A binder for this site on the bacterial transcription antitermination protein NusB has to cope with mixed chemistry. Aromatic and aliphatic side chains lie among glutamines, charged groups and loop backbone, so covering the greasy parts risks burying polar groups without a partner.

The target sequence is: MSNNRSKARAAALQGLYQWQLTGQDVDTIDVGFIFQGTRGIDQAYFQELLQGVPQQQQALDECLGPFLDRPINEVDPVECTILRIGAFELLFRSDIPYRVVLNEAIELAKRFGAEHGHRYVNGILDKVARKVRAIEFQAQASRRRLQTQR

The starting design, a 93-residue minibinder, is: MKESLKSIFSNISDDKEEIIKKLEKLEEIAKKKEGKGKSEKLRKFLKRLKKRSSPGRLLLILNRFRFQINEKKPRDSYEDRVVKIFEKLMKNQ

Here is the predicted structure of the unmutated complex.
């Protein structure tokens, strides 16, 4: 299990939450406190998320929008940030299996989100994955059906 | 007052009880600035927040205060900014 990337996602969530609430340039947000006492963070991946999510915000919000029940600016900021991280990984990190993206987003929501926010995050990102990772998702579903047929 | 903020935001940990103590100090600052009725709403909000929130969510909230109070060249007092942040948090409930 790559704990270094999980730590990078958690660190990126904290920085991106401030970015979303303030509109400040992400380069001006002091993230030094995030690394206090923490070892083994994948620094390159942290920076990829911290820079990439704001850079791709329009694409991410267009990807999420069809599956939201309300405008994205009315989603709780923590869940919104988690959704954007997950959408970024689904769209731009095809080397990360969709099951990993979903599991990591659920864990972020359990750790940082509101009560039951992980169910909301899971439901939205599952729909996104079905659309943007269709080949991967269909292969997984077919394997499960073959196993249960026997 | 800057000294009390420095104490609140130094050595932030992910231990829930320590985060709660720092949030309670911020509550005291807000209560001194607000009237009696608004202080009761704040008290009830914080009681629910402390009970229902994970250490991670409380940490995000504490760091929201750290970043938004420490913006460059502030025009209003830090007490006013603490109150405004609590008001925004209560609206998002």
């Amino acid at each position: 299990m790559s704990n270094n990337r999980s730590k990078a996602r958690a660190a990126a969530l904290q920085g991106l939450y401030q970015w979303q609430l303030t509109g400040q340039d992400v380069d001006t947000i002091d993230v030094g406190f995030i690394f206090q006492g923490t070892r083994g963070i994948d620094q390159a991946y942290f920076q990829e998320l911290l820079q990439g999510v704001p850079q791709q915000q329009q694409a991410l919000d267009e990807c999420l929008g069809p599956f939201l029940d309300r405008p994205i600016n009315e989603v709780d900021p923590v869940e919104c940030t988690i959704l954007r991280i997950g959408a970024f990984e689904l769209l731009f990190r095809s080397d990360i299996p969709y099951r990993v993206v979903l599991n990591e987003a659920i864990e972020l929501a359990k750790r940082f989100g509101a009560e039951h926010g992980h169910r909301y995050v899971n439901g939205i990102l599952d729909k996104v994955a079905r659309k943007v990772r269709a080949i991967e998702f269909q292969a997984q579903a077919s394997r499960r059906r073959l196993q249960t047929q026997r | 007052m800057k000294e009390s903020l420095k104490s609140i935001f130094s050595n932030i940990s992910d231990d829930k009880e320590e985060i709660i103590k720092k949030l309670e100090k911020l509550e005291e600052i807000a209560k001194k600035k607000e009237g009696k009725g608004k202080s009761e709403k704040l008290r009830k909000f914080l009681k629910r927040l402390k009970k229902r929130s994970s250490p991670g969510r409380l940490l995000l909230i504490l760091n929201r205060f750290r970043f938004q109070i420490n913006e460059k060249k502030p025009r209003d007092s830090y007490e006013d900014r603490v109150v405004k942040i609590f008001e925004k948090l209560m609206k998002n409930q």

Every gain, loss and neutral effect described here is a computational estimate, and the structures are likewise modelled rather than measured.

Most of the starting interface comes from the binder's fourth helix, which presents Arg57, Leu60, Asn63, Arg64, Arg66 and Phe67. Each design is built on, and compared with, the best one so far, which I call the parent.

The first design is Arg64Phe, in helix 4, where the arginine rests against target Leu21. The mutation is predicted to be beneficial and is carried forward. The ring contacts target Tyr17, Gln18, Leu21 and Thr22, probably covering this patch better than a flexible, charged chain can. Elsewhere, binder Arg66 and Gln68 gain hydrogen bonds to target Gln36 and Gln24 respectively, and binder Asn92 reaches target Leu21, while binder Arg57 loses touch with target Gly113 and Ala114.

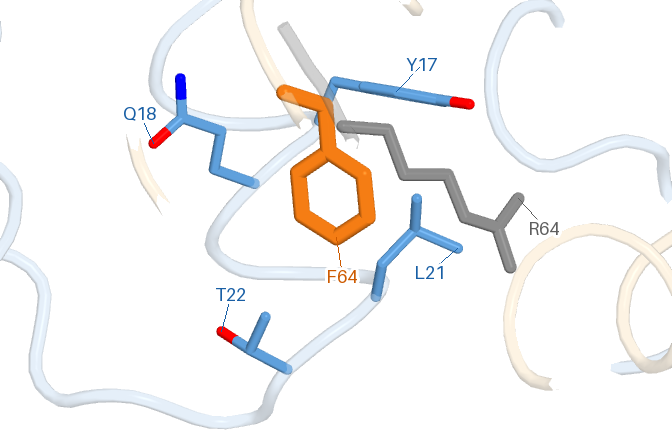
Arg64Phe, with the old side chain in gray, the new one in orange, and target Tyr17, Gln18, Leu21 and Thr22 in blue. Only one of the repeated predictions is pictured each time, with dashes for its possible hydrogen bonds; the description keeps to bonds found in a majority of the models.

Leu60Glu changes a residue one helical turn earlier, which sits against target Leu13, Tyr17 and Phe112. This design is a far poorer predicted binder, and the parent stays. No reliable binding pose emerges, so there are no new contacts to interpret. The likely problem is the cost of stripping water from a carboxylate to place it among hydrophobic side chains.

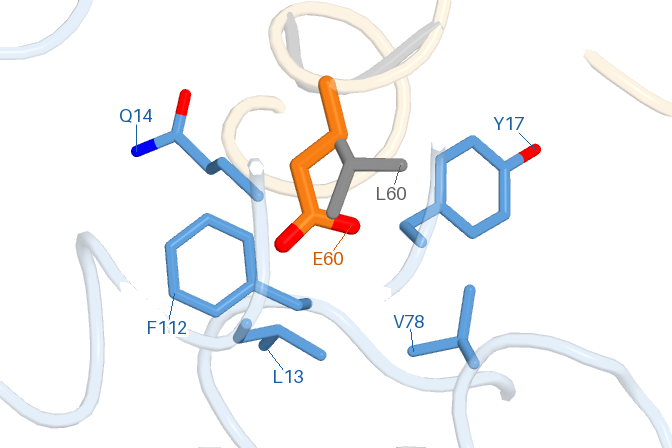
Leu60Glu superimposed on the parent's pose, with target Leu13, Gln14, Tyr17, Val78 and Phe112.

Lys72Pro lies in the loop after helix 4, where the lysine has no persistent contact with NusB. The predicted effect is neutral, and the mutation is not kept. Proline makes no lasting contact either, and the loop apparently tolerates its restricted backbone.

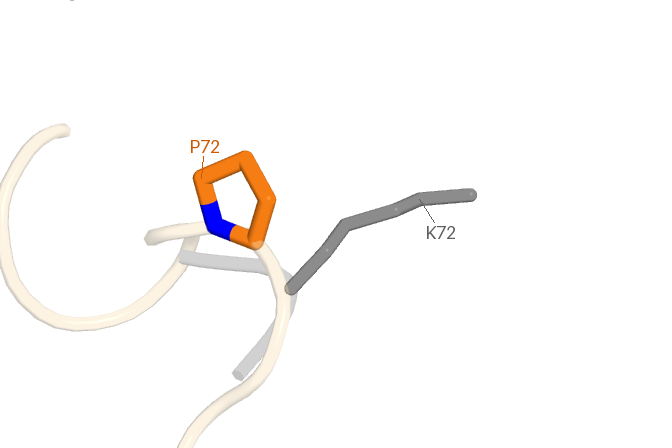
Lys72Pro, with no target residue near enough to draw.

Leu60Met+Asn63Val alters two neighbours on helix 4. In the parent, the leucine touches target Leu13, Tyr17 and Phe112, while the asparagine hydrogen-bonds to target Gln14 and leans on Phe33. The pair is predicted to be deleterious and is dropped. Methionine retains the leucine's partners and adds target Gln14, whereas valine keeps target Phe33 but cannot form the side-chain hydrogen bond. Either that missing bond or methionine's greater flexibility could be responsible, and this design cannot separate them.

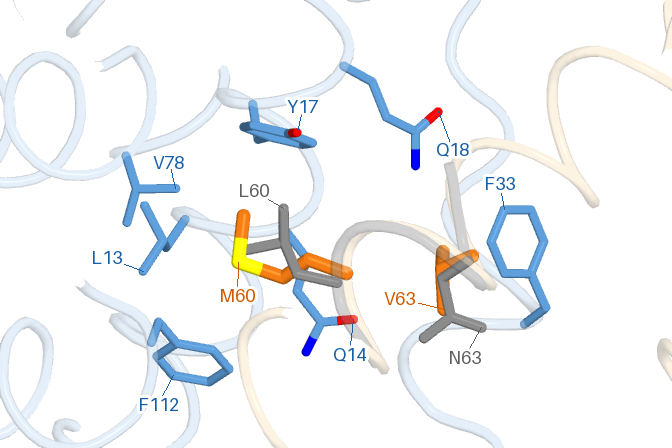
Leu60Met+Asn63Val, with target Leu13, Gln14, Tyr17, Gln18, Phe33, Val78 and Phe112.

Leu60Gly removes the side chain that meets target Leu13, Tyr17 and Phe112. The design is predicted to bind far more weakly, so leucine stays. The binder adopts a different pose, with the glycine backbone hydrogen-bonded to target Gln18. That shift suggests the leucine helps to seat the helix, and glycine may also destabilize the helix itself.

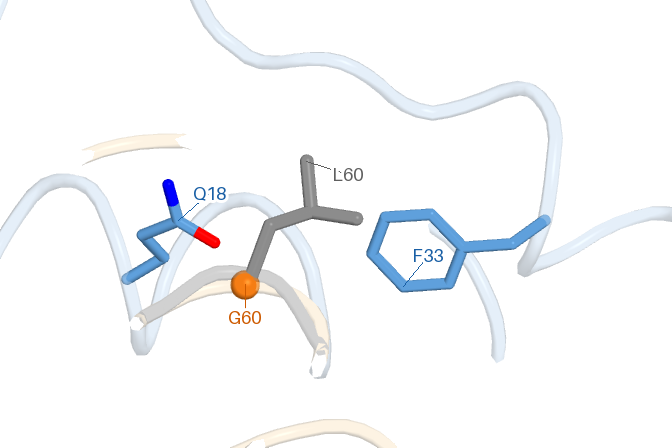
Leu60Gly, with the parent binder overlaid on the new pose beside target Gln18 and Phe33.

Leu60Asn puts an amide of roughly similar size in place of the leucine facing target Leu13, Tyr17 and Phe112. It is predicted to be strongly deleterious and is discarded. The binder has no dependable modelled placement. Approximate shape seems insufficient here, presumably because an amide needs hydrogen-bond partners that this mostly nonpolar patch supplies poorly.

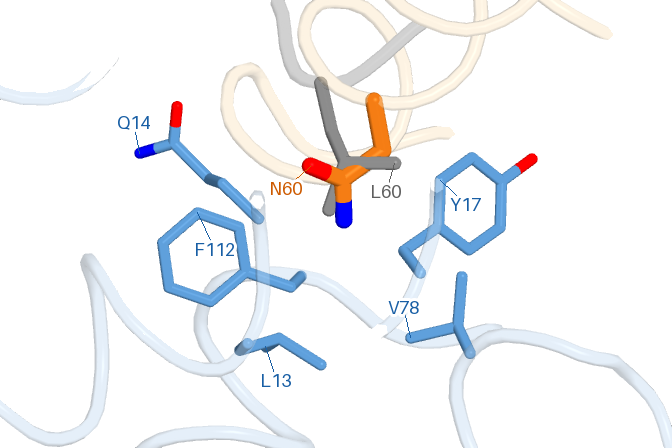
Leu60Asn, with target Leu13, Gln14, Tyr17, Val78 and Phe112.

Arg57Trp sits earlier in helix 4, where the arginine forms a salt bridge with target Asp76 and lies against Val78 and Phe112. The result is a poorer predicted binder, leaving the parent in place. Of those partners, tryptophan keeps only Val78, and binder Phe64 also loses target Tyr17. A large aromatic surface probably cannot make up for the lost charge pairing.

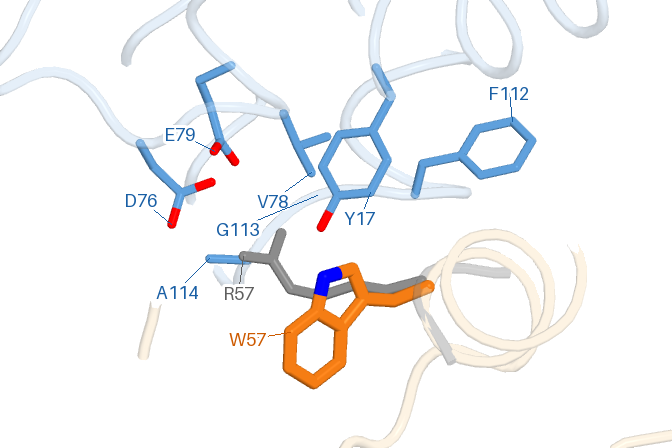
Arg57Trp, with target Tyr17, Asp76, Val78, Glu79, Phe112, Gly113 and Ala114.

Toward the other end of the helix, Gln68His replaces the glutamine that hydrogen-bonds to target Gln24. Predicted binding is weaker, and glutamine is retained. Histidine only grazes target Gln18, Thr22 and Gln24. Although it can form hydrogen bonds, its rigid ring may be unable to put a donor or acceptor where the flexible amide does.

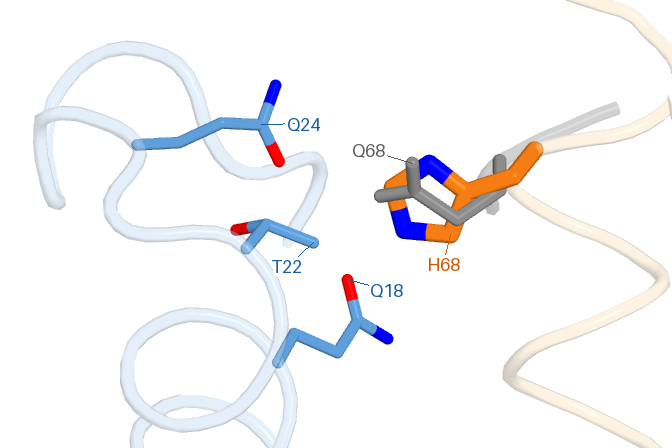
Gln68His, with target Gln18, Thr22 and Gln24.

Ser54Thr+Phe67Ile combines a loop mutation with one in helix 4. The serine hydrogen-bonds to the backbone of target Arg111, and the phenylalanine spreads over target Gln18, Gln24, Ile29, Asp30 and Phe33. This design is predicted to bind more tightly and becomes the parent. Threonine preserves the backbone bond, while isoleucine contacts just target Gln18 and Phe33. Binder Gln68 gains a hydrogen bond to target Gln18, and binder Leu60 loses target Phe112. Threonine might stiffen the loop, or isoleucine might leave polar neighbours more room, but neither mutation can be credited alone.

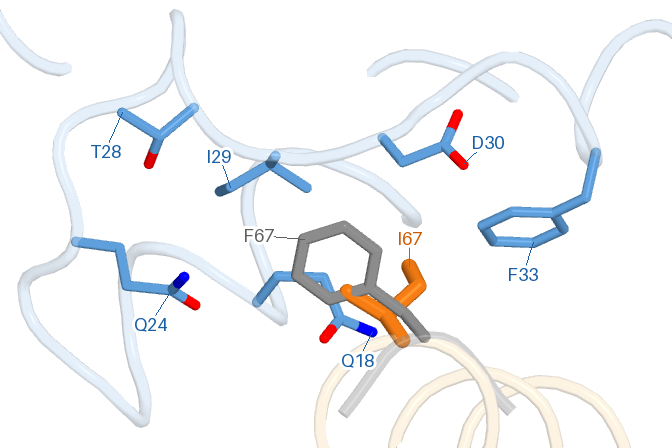
Phe67Ile, with target Gln18, Gln24, Thr28, Ile29, Asp30 and Phe33.

Ile67Ala shortens the new isoleucine, which rests on target Gln18 and Phe33. The change is predicted to be neutral, so the parent keeps isoleucine. Alanine merely brushes target Gln18, Asp30 and Phe33, and the bond from binder Gln68 to target Gln18 disappears. Evidently, bulk at position 67 may contribute little, however extensive the original ring's contacts look.

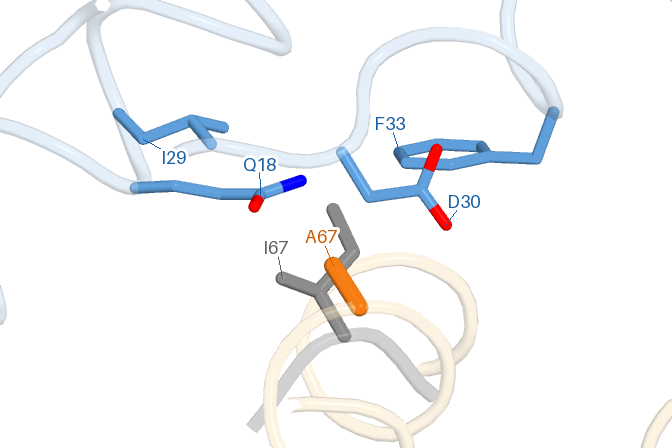
Ile67Ala, with target Gln18, Ile29, Asp30 and Phe33.

Lys88Arg is in helix 5, where the lysine lies against target Leu21. Predicted binding is essentially unchanged, and the mutation is not adopted. Arginine makes only glancing contact with target Leu21 and Thr22. Both residues are long and positive, and probably neither gains much from a leucine neighbour.

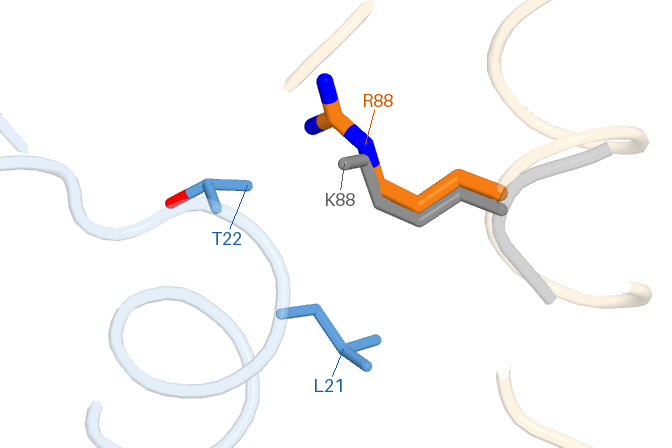
Lys88Arg, with target Leu21 and Thr22.

Phe64Trp+Asn92Tyr enlarges a residue in each of helices 4 and 5. The phenylalanine covers target Tyr17, Gln18, Leu21 and Thr22, and the asparagine touches target Leu21 and Pro77. Together the mutations give a poorer predicted binder, and neither is kept. Tyrosine has the same partners as asparagine, but tryptophan holds only target Leu21 and Thr22. Hydrogen bonds from binder Asn63 to target Gln14 and from binder Gln68 to target Gln18 also vanish. An oversized indole nudging helix 4 is a plausible cause, though the tyrosine may contribute.

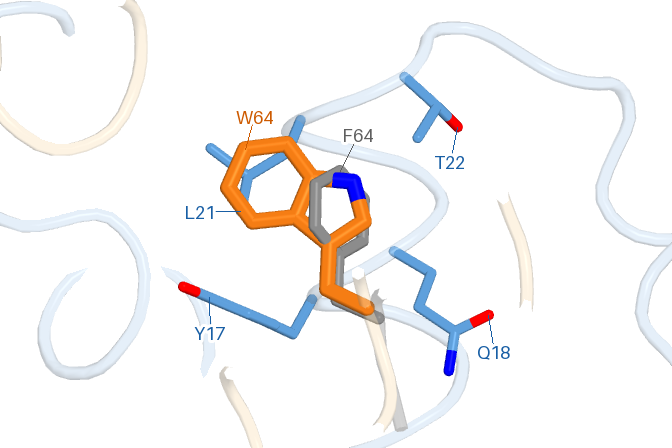
Phe64Trp, with target Tyr17, Gln18, Leu21 and Thr22.

Arg57Met replaces the helix 4 arginine, which in this parent pairs with target Asp76, contacts target Phe112 and hydrogen-bonds to its backbone. The mutation is predicted to be deleterious, so arginine remains. Methionine settles against target Val78, Gly113 and Ala114 without either polar interaction. It mimics arginine's flexible stalk, which suggests that the charged tip is what matters.

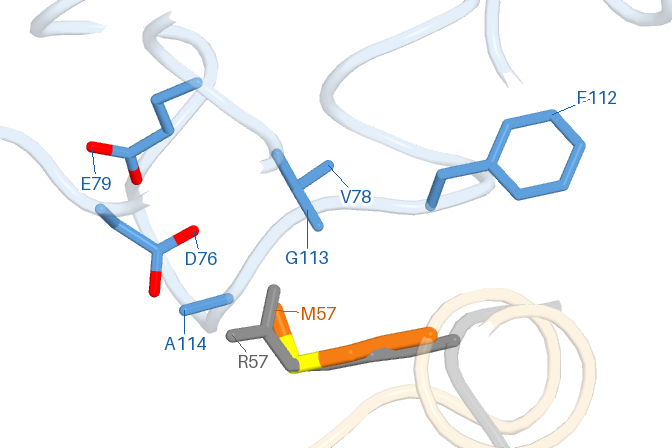
Arg57Met, with target Asp76, Val78, Glu79, Phe112, Gly113 and Ala114.

Lys88Ile exchanges the helix 5 lysine beside target Leu21 for a branched hydrocarbon. This is a better predicted binder and takes over as the parent. Isoleucine touches the same leucine, while target Gln14 gains a hydrogen bond with the backbone of binder Leu60 and packing from binder Asn63 and Ile67. A nonpolar partner probably suits target Leu21 better than lysine or arginine, and may help helix 4 settle, although binder Gln68 gives up its bond to target Gln24.

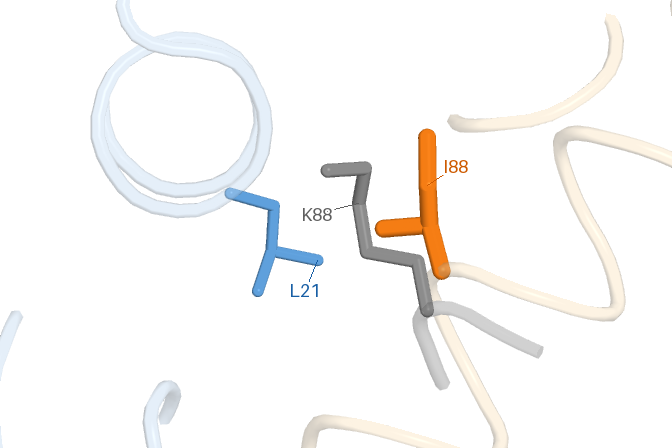
Lys88Ile, with target Leu21.

Arg57Leu puts a branched hydrocarbon in helix 4, where arginine engages target Asp76 and Phe112. The design is predicted to bind much more weakly and is set aside. Leucine scarcely reaches target Val78, Arg111 and Phe112. The newly acquired contacts with target Gln14 disappear, although binder Arg66 and Gln68 regain bonds to target Gln36 and Gln24. Leucine lacks both arginine's charge and its reach, which likely explains the size of the loss.

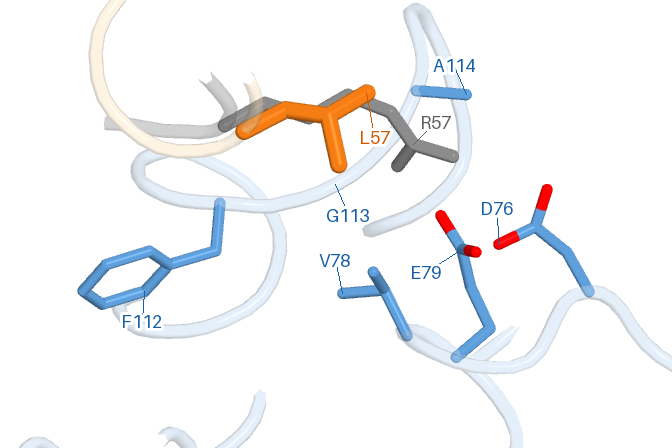
Arg57Leu, with target Asp76, Val78, Glu79, Phe112, Gly113 and Ala114.

The best design overall is Ser54Thr+Arg64Phe+Phe67Ile+Lys88Ile. It is a far better predicted binder than the starting design, and its interface is modelled with confidence.

Its sequence is: MKESLKSIFSNISDDKEEIIKKLEKLEEIAKKKEGKGKSEKLRKFLKRLKKRSTPGRLLLILNFFRIQINEKKPRDSYEDRVVKIFEILMKNQ

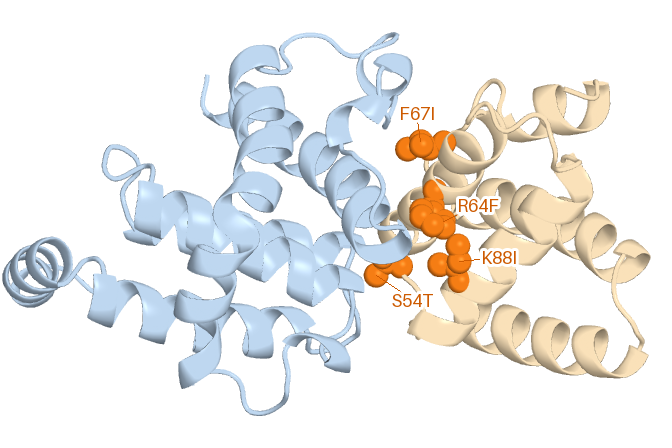
The final complex, with NusB in pale blue, the binder in pale orange and the side chains that differ from the start as orange spheres.

Against this site, the predictions favor an interface carried by binder positions 57, 60 and 64. Position 57 wants arginine, reaching target Asp76 and the Phe112 backbone, and every hydrophobic replacement tried does worse. Position 60 wants leucine against the patch around target Tyr17, so avoid glutamate, asparagine and glycine there. Position 64 favors phenylalanine over target Tyr17, Gln18, Leu21 and Thr22. Tryptophan there looks doubtful, though it appears only in a double mutant.

Around that core, the predictions favor nonpolar isoleucine at binder position 88, beside target Leu21, and glutamine over histidine at 68. Keeping hydrogen-bonding side chains at 54 and 63, for the target's Arg111 backbone and Gln14, is reasonable but rests on paired mutations. Binder position 67 accepts isoleucine or alanine about equally, and proline at loop position 72 makes no predicted difference. Hydrophobic side chains are favored where they meet hydrophobic target surface, provided they do not displace the salt bridge beside it.